Designing an antibody against a Bacteroidales DUF3127 protein

A surface that mixes charged and nonpolar groups poses a chemical problem: a binder must cover the nonpolar atoms without stripping water from charges that it cannot pair. The site considered here, on a DUF3127 domain-containing protein from Bacteroidales, is such a surface, with many acidic residues and a few basic ones scattered among aliphatic side chains in strands and loops.

The target sequence is: MEIKGKIIAVLPVRDGIGKTSGNEWKSREFVLETEESRPQSVCLQLMNANIDRYAVETGMTVHVKFDISARQWDNRWFNTLTAWEVTVIKDKEDVQS

The starting antibody Fv is: VH: QVQLQQSGADLVRPGASVKLSCTASGFPISTVFLHWVKQRPEQGLEWIGRIVSLQGMIKYAPKFQDKATLTADTSSNTAYLQLSSLTSEDTAVYYCGRDEMLDSWGQGTTLTVSS VL: DIVMTQSQKLMSTSVGDRVSITCKASQILKNNLAWYQQKPGQSPKPLIYLARNRFTGVPDRFTGSGSGTDFTLTINNVQSDDLADYFCLQYLSKRRTFGAGTKLELK

Predicted structure:
């Protein structure tokens, strides 16, 4: 799946250990504002090596390729959007004085 | 663990150039935003610039555009700040910092420029 | 450039007090503001990102607040270990700018 938008937030890298696999993981979440007439906020994550492959910064306009998956917790379902490619369309702007 | 290890203190003459280093552990330096910051004694922090060498993204503050050169060496996982035409105004502590919010800082390198 | 103003250069306090350190931006930041602590001879230590979120390992007595142009770092129940310089950073622009810092000292 693909989406375009402007990055409005980038969170610090988190790490942990997968409960099922027992493997270490790293995740970086970032929030994208869509380019539609009614912009929506979309939270995506970069996992493991992709954190290092794709540097993201607030203010960039990006094209993101991602997968969607869901997990169940306490009878609720939560979506996770995992980015596997990030292309910078427009870099962060300098703020005019 | 994530660490940034900077080169040791340096004493240099005016008019010379110096190359300060920042070696990363726990991540590839070439793919993150790596910032350089100047702190003069009893003064605040001044942002010099940042580099993401793999993406070709380098930006300098206007004050440092003719003073500083940012590079990185993937094979040694080391970023460099080169300062040219040194004057007493370049006497400071220099820090490297990781990512847009500077969530990890090096220990700092003291540079002294004296005649 | 976005000018960051910390009007308080020096603040005197006592252990157990509540202290508020202010930072004002010359334009609206969209919460792209961070706070750092620096002790003499040490590098800055990250405290707050996105105006109000604590970095991992930062004690709960440190809180960030504010929006737009006016931001505050509040230290509740000040400890002797909290005596340091405190800086704000804006990261809305590629060209980062810092506040000049506020020194917190013991009365």
């Amino acid at each position: 799946m693909e989406i375009k938008g402007k990055i409005i937030a980038v969170l610090p890298v988190r790490d942990g250990i997968g409960k099922t696999s027992g493997n270490e993981w790293k995740s970086r979440e970032f929030v994208l504002e869509t380019e539609e007439s009614r912009p929506q906020s979309v939270c995506l994550q970069l996992m493991n090596a992709n954190i290092d492959r794709y540097a993201v910064e607030t203010g960039m306009t990006v094209h993101v390729k991602f997968d969607i998956s869901a997990r169940q917790w306490d009878n609720r379902w939560f979506n996770t959007l995992t980015a596997w490619e990030v292309t910078v369309i427009k870099d962060k702007e300098d703020v005019q004085s | 663990q994530v660490q940034l290890q900077q080169s040791g203190a340096d004493l240099v003459r005016p008019g010379a150039s110096v190359k300060l280093s920042c070696t990363a552990s726990g991540f590839p330096i070439s793919t993150v935003f790596l910032h350089w910051v100047k702190q003069r004694p009893e003064q605040g922090l001044e942002w010099i610039g940042r580099i993401v060498s793999l993406q070709g993204m380098i930006k300098y503050a206007p004050k440092f555009q003719d003073k500083a050169t940012l590079t990185a060496d993937t094979s040694s996982n080391t970023a460099y700040l080169q300062l040219s035409s040194l004057t007493s105004e370049d006497t400071a502590v220099y820090y490297c910092g990781r990512d847009e919010m500077l969530d990890s800082w090096g220990q700092g390198t003291t540079l002294t420029v004296s005649s | 450039d976005i000018v960051m103003t910390q009007s308080q250069k020096l603040m005197s306090t006592s252990v157990g007090d509540r202290v508020s350190i202010t930072c004002k931006a010359s334009q609206i930041l969209k919460n792209n503001l961070a706070w750092y602590q620096q002790k003499p001879g040490q590098s800055p230590k990250p405290l707050i990102y996105l105006a109000r979120n604590r970095f991992t390992g930062v004690p709960d007595r440190f809180t960030g607040s504010g929006s737009g142009t006016d931001f505050t770092l509040t230290i509740n129940n000040v400890q002797s270990d909290d005596l340091a310089d405190y800086f704000c950073l804006q990261y809305l622009s590629k060209r980062r700018t810092f506040g000049a810092g506020t020194k917190l000292e013991l009365k």

All structures and binding outcomes here are computational estimates, not measurements. The prefixes H: and L: mark the antibody's heavy and light chains, and target residues have no prefix. Numbering runs sequentially along each chain and follows no antibody scheme. Each mutant is made from, and compared with, the best design so far, called the reference. At first this is the starting Fv, which cannot be placed reliably on the target.

The first mutant, Q to K at position H:55 in CDR-H2, underperforms in silico. A neutral amide gives way to a positive charge, but neither design has a dependable binding geometry, so contacts cannot explain the result. The starting Fv remains the reference.

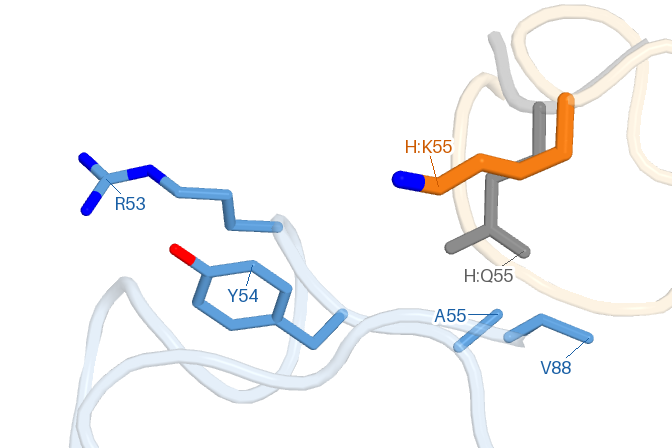
Q to K at position H:55, with the old side chain in gray, the new one in orange, and target residues R53, Y54, A55 and V88 in blue. Each close-up shows one of several predicted models, with close polar atoms joined by dashes; some don't hold up in repeat predictions, and the text doesn't count them.

Replacing L with W at position L:92 in CDR-L3 is predicted to be advantageous. The Fv now settles into a credible orientation, with L:W92 lying against I8 and T58. The broad indole ring plausibly covers their nonpolar atoms better than leucine can. This mutant becomes the reference.

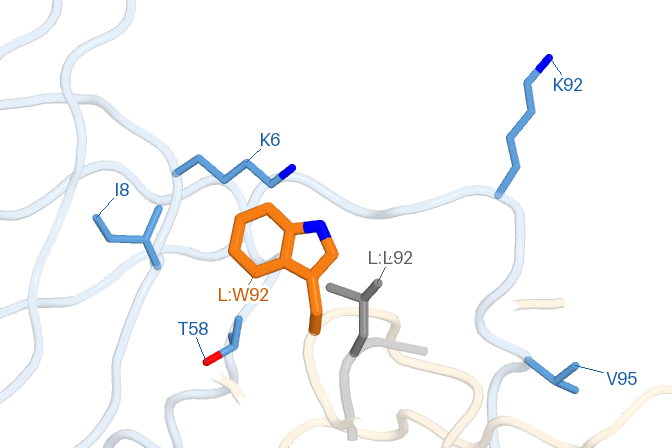
L to W at position L:92, shown with target residues K6, I8, T58, K92 and V95.

E to D at position H:100 in CDR-H3 is expected to give a weaker binder and is set aside. H:E100 rests against V10 and T58 and hydrogen bonds to both the backbone and side chain of T58. With aspartate, the placement of the whole Fv becomes uncertain. The charge is unchanged, so the shorter side chain may hold its carboxylate in a less suitable place.

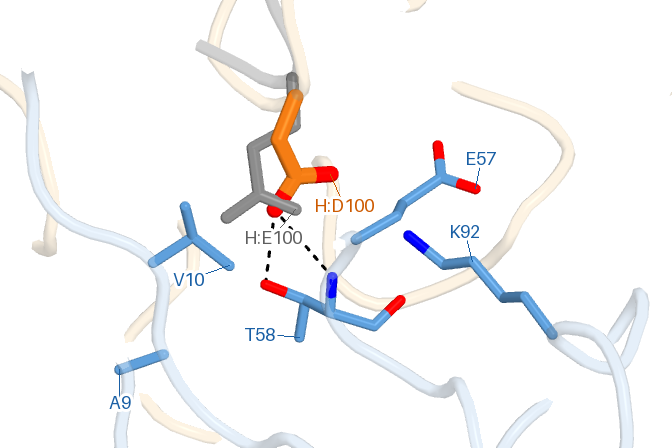
E to D at position H:100, shown with target residues A9, V10, E57 and T58.

The mutant with T to G at position H:31 in CDR-H1 outperforms the reference in silico and takes its place. Threonine leans on D52, whereas glycine only grazes I51, D52 and A55. Elsewhere H:Q55 gains a hydrogen bond to the R53 backbone, while H:I58 leaves V95, L:K94 stops packing against E57, and L:R95 loses its salt bridge to E93. Removing the side chain may let the heavy chain seat itself better against the target's short helix.

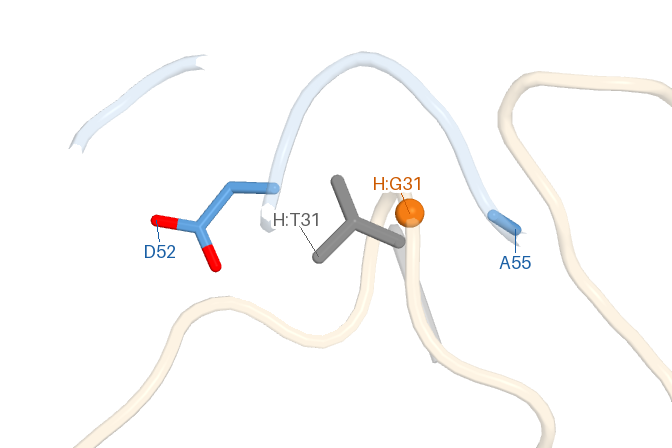
T to G at position H:31, shown with target residues D52 and A55.

In this new background, Q to K at position H:55 is predicted to be damaging. Lysine gives up the hydrogen bond to the R53 backbone and scarcely reaches that residue, whose positive charge may repel it. The Fv shifts, separating H:F33 from M60, H:M101 from P12 and H:R50 from D94, and bringing H:E100 near the like charge of E57. New bonds from H:G26 to K26 and from H:K59 to D94 apparently do not compensate, and glutamine stays.

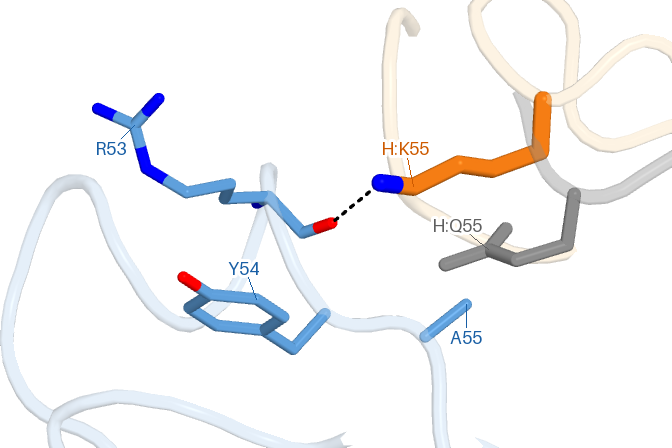
Q to K at position H:55, shown with target residues R53, Y54 and A55.

Combining K to R at position L:30 in CDR-L1 with R to P at position L:95 in CDR-L3 is expected to give a far stronger binder. L:R30 keeps the salt bridge that lysine makes with E33 and also lies against I8. Neither residue at L:95 has a persistent target contact, though proline may stiffen the loop bearing L:W92. Elsewhere H:V52 meets A55 and H:Q55 bonds to the D52 backbone, while H:E100 approaches E57 and some contacts lapse, including the salt bridge from L:K94 to D94. The gain cannot be assigned to either replacement alone, and both enter the reference.

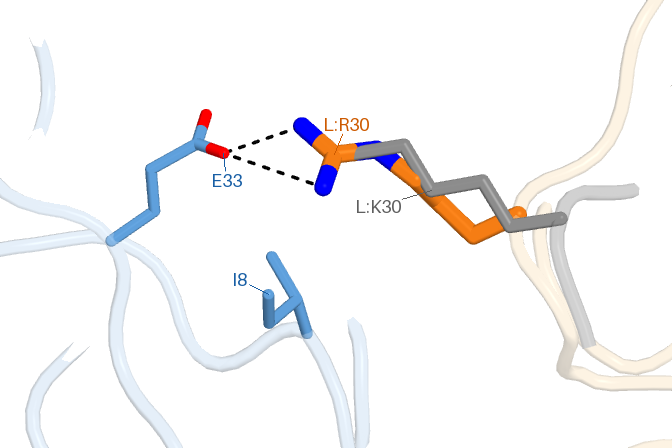
K to R at position L:30, shown with target residues I8 and E33.

With E to P at position H:100, the design underperforms in silico. Proline merely brushes V56 and E57, losing glutamate's packing and its hydrogen bonds to T58, and its ring may also distort CDR-H3. The light chain picks up contacts with T58, K6 and E93, but the reference stands.

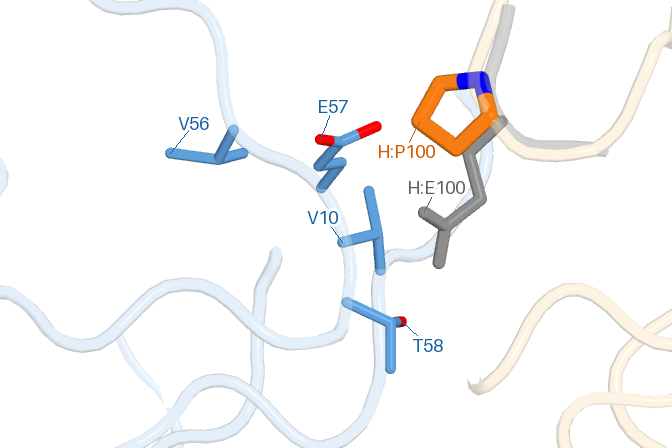
E to P at position H:100, shown with target residues V10, V56, E57 and T58.

N to G at position L:53 in CDR-L2 is predicted to be tolerated, but brings no gain and is not kept. Neither residue engages the target steadily, which probably explains the indifference. In the heavy chain, H:L54 gains contact with R53, while H:V52 leaves A55 and H:Q55 loses its bond to D52.

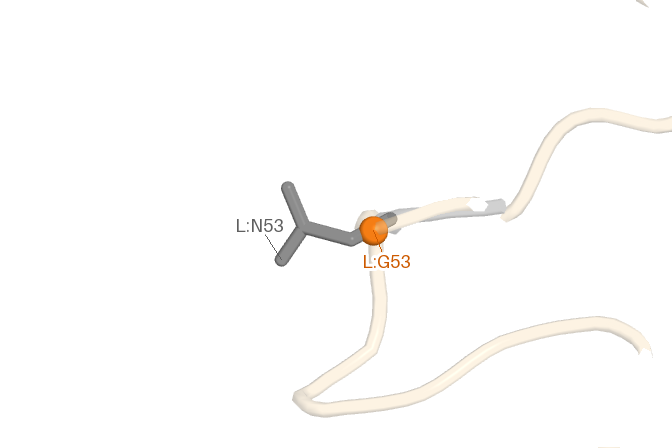
N to G at position L:53, with no target residue near enough to be drawn.

A double mutant, L to N at position H:54 in CDR-H2 and M to T at position H:101 in CDR-H3, roughly matches the reference in silico. Where leucine hardly meets the target, H:N54 hydrogen bonds to the D52 backbone, although H:Q55 ceases to do so. The short threonine loses methionine's packing against L11 and P12, and L:L50 also parts from L11. Gains and losses may cancel, or each may be small. Neither replacement is retained.

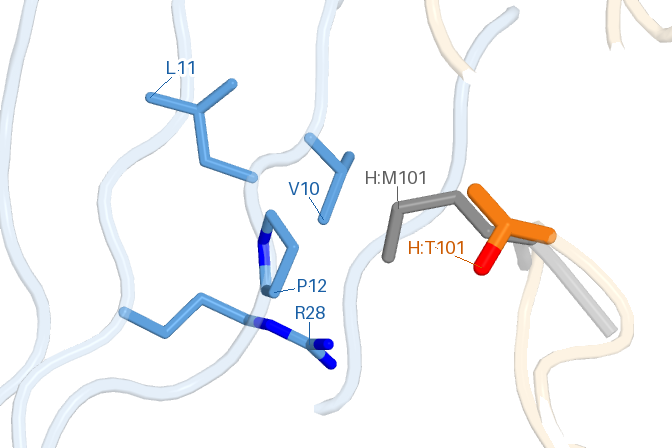
M to T at position H:101, shown with target residues V10, L11, P12 and R28.

G to S at position H:56 in CDR-H2 leaves predicted binding about the same, so glycine stays. Both residues only skim the target's C-terminal tail, glycine at V95 through S97 and serine at D94 and Q96. The backbone hydrogen bond between H:I58 and V95 disappears, suggesting that it contributes little.

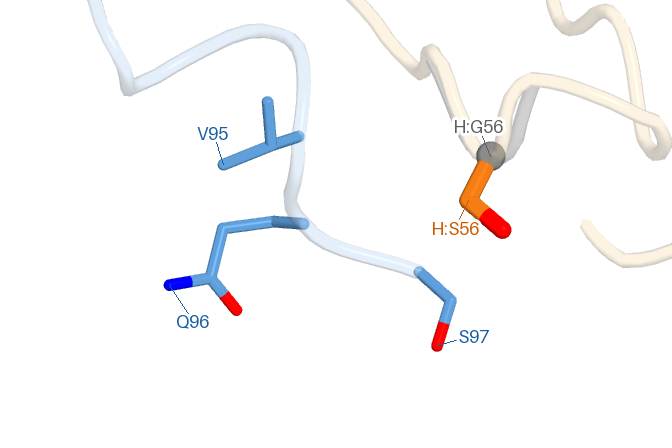
G to S at position H:56, shown with target residues V95, Q96 and S97.

The replacement M to F at position H:57 in CDR-H2 is predicted to be tolerated without benefit and is not adopted. Phenylalanine preserves the contact with M60 and exchanges D94 for V88, while the bond between H:I58 and V95 is again lost. Either large nonpolar side chain seems adequate beside M60.

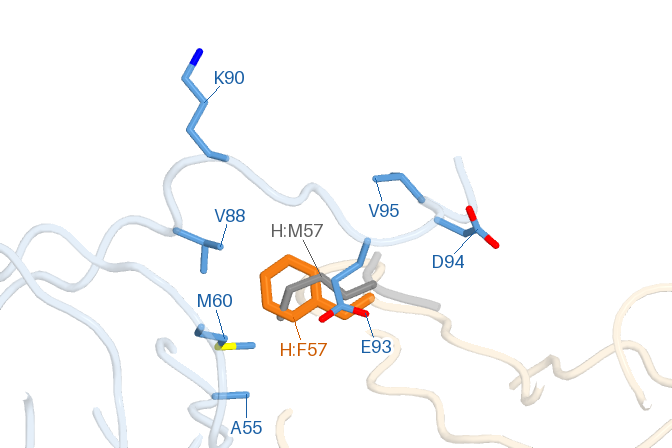
M to F at position H:57, shown with target residues including M60, V88, D94 and V95.

R to Y at position H:50 in CDR-H2 is predicted to be severely damaging. H:R50 forms salt bridges with E57 and D94, linking acidic groups far apart in the target sequence. With tyrosine, no reliable complex emerges. A neutral phenol cannot balance those charges, which is the likely cause, and arginine is retained.

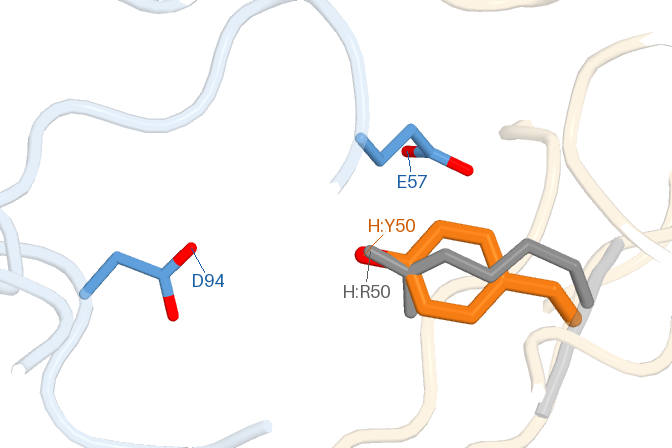
R to Y at position H:50, shown with target residues E57 and D94.

Together, E to S at position H:100 and Y to T at position L:91 in CDR-L3 perform about as well as the reference in silico, and neither is carried forward. Either residue at L:91 makes only glancing contact with T58. Serine still rests against E57 but gives up the contacts with V10 and T58. It also removes a negative charge beside E57, and that relief may offset the lost hydrogen bonds, although the paired replacement clouds the interpretation.

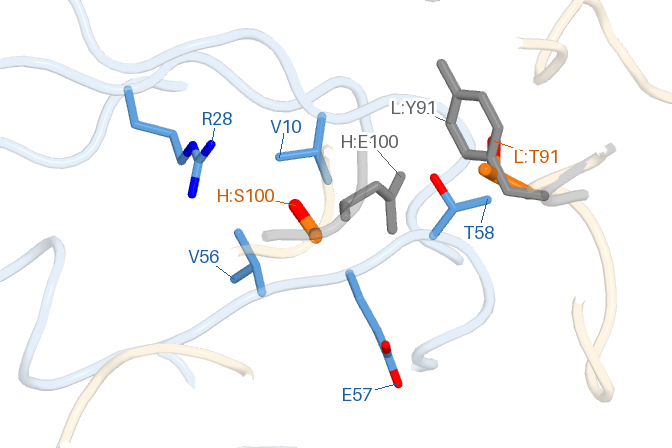
E to S at position H:100 and Y to T at position L:91, shown with target residues V10, R28, V56, E57 and T58.

Q to Y at position H:55 is expected to yield a binder of similar strength, and the reference is unchanged. Glutamine hydrogen bonds to the backbone of D52 and R53 and touches A55. Tyrosine bonds to the A55 backbone instead and lies across A55, M60 and V88, while H:V52 and H:M57 lose their contacts with A55 and M60, respectively. The ring seems largely to take over surface that its neighbors already cover.

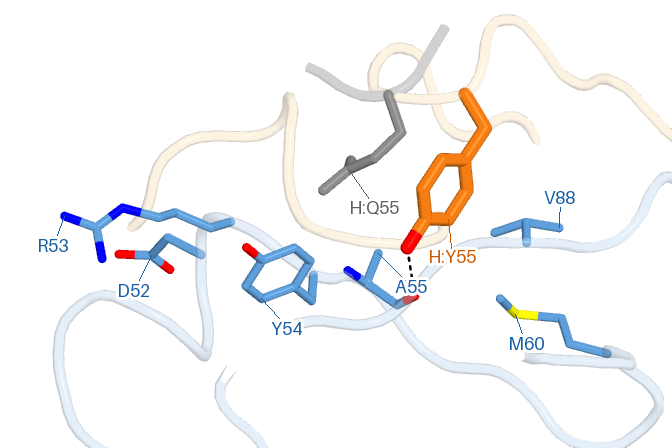
Q to Y at position H:55, shown with target residues including D52, R53, A55, M60 and V88.

The mutant carrying Y to T at position L:91 and R to D at position L:96, both in CDR-L3, underperforms in silico and is discarded. Position L:91 remains at the fringe of T58, and neither residue at L:96 holds a lasting target contact. Elsewhere H:P28 and H:L54 gain contacts with the helix, while H:Q55 loses its bond to D52 and H:E100 its packing against E57. These contacts offer no clear explanation. Since L:T91 is tolerated in another pairing, suspicion falls on reversing a charge near an acidic surface, but that replacement is not tested alone.

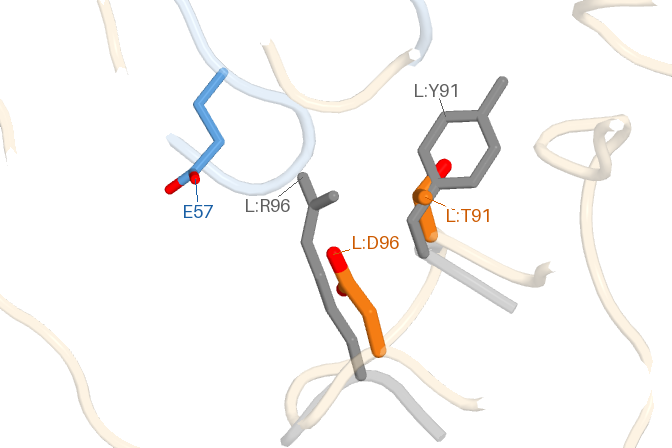
Y to T at position L:91 and R to D at position L:96, shown with target residue E57.

The best design overall carries H:G31, L:R30, L:W92 and L:P95. It is expected to be a far stronger binder than the starting Fv, although its interface is modelled with only moderate confidence.

Its sequence is: VH: QVQLQQSGADLVRPGASVKLSCTASGFPISGVFLHWVKQRPEQGLEWIGRIVSLQGMIKYAPKFQDKATLTADTSSNTAYLQLSSLTSEDTAVYYCGRDEMLDSWGQGTTLTVSS VL: DIVMTQSQKLMSTSVGDRVSITCKASQILRNNLAWYQQKPGQSPKPLIYLARNRFTGVPDRFTGSGSGTDFTLTINNVQSDDLADYFCLQYWSKPRTFGAGTKLELK

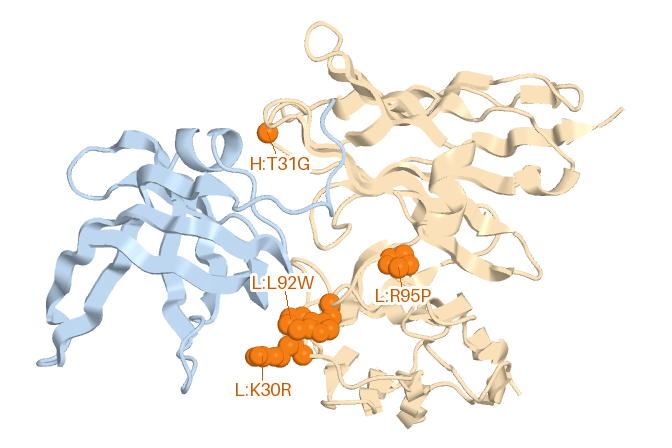
The final complex, with the target in pale blue, the binder in pale orange, and side chains that differ from the start as orange spheres.

For this target, the predictions favor positive side chains placed directly against the acidic groups. The clearest case is H:R50 between E57 and D94, accompanied in the model by L:K94 at E57 and L:R30 at E33. They also favor a broad aromatic ring at L:92 over I8 and T58, glycine at H:31 beside the helix, and the pairing of L:R30 with L:P95. Nonpolar cover for M60 comes from H:F33 and from either methionine or phenylalanine at H:57. Position H:55 suits a neutral side chain that can hydrogen bond to the target backbone, such as glutamine or tyrosine. At H:100, glutamate reaches T58, though serine serves about equally well alongside L:T91.

The predictions argue against losing the charge at H:50, placing lysine at H:55, or putting aspartate or proline at H:100, and less certainly against an acidic residue at L:96. The replacements tried at the peripheral positions L:53 and H:56 offer no predicted gain.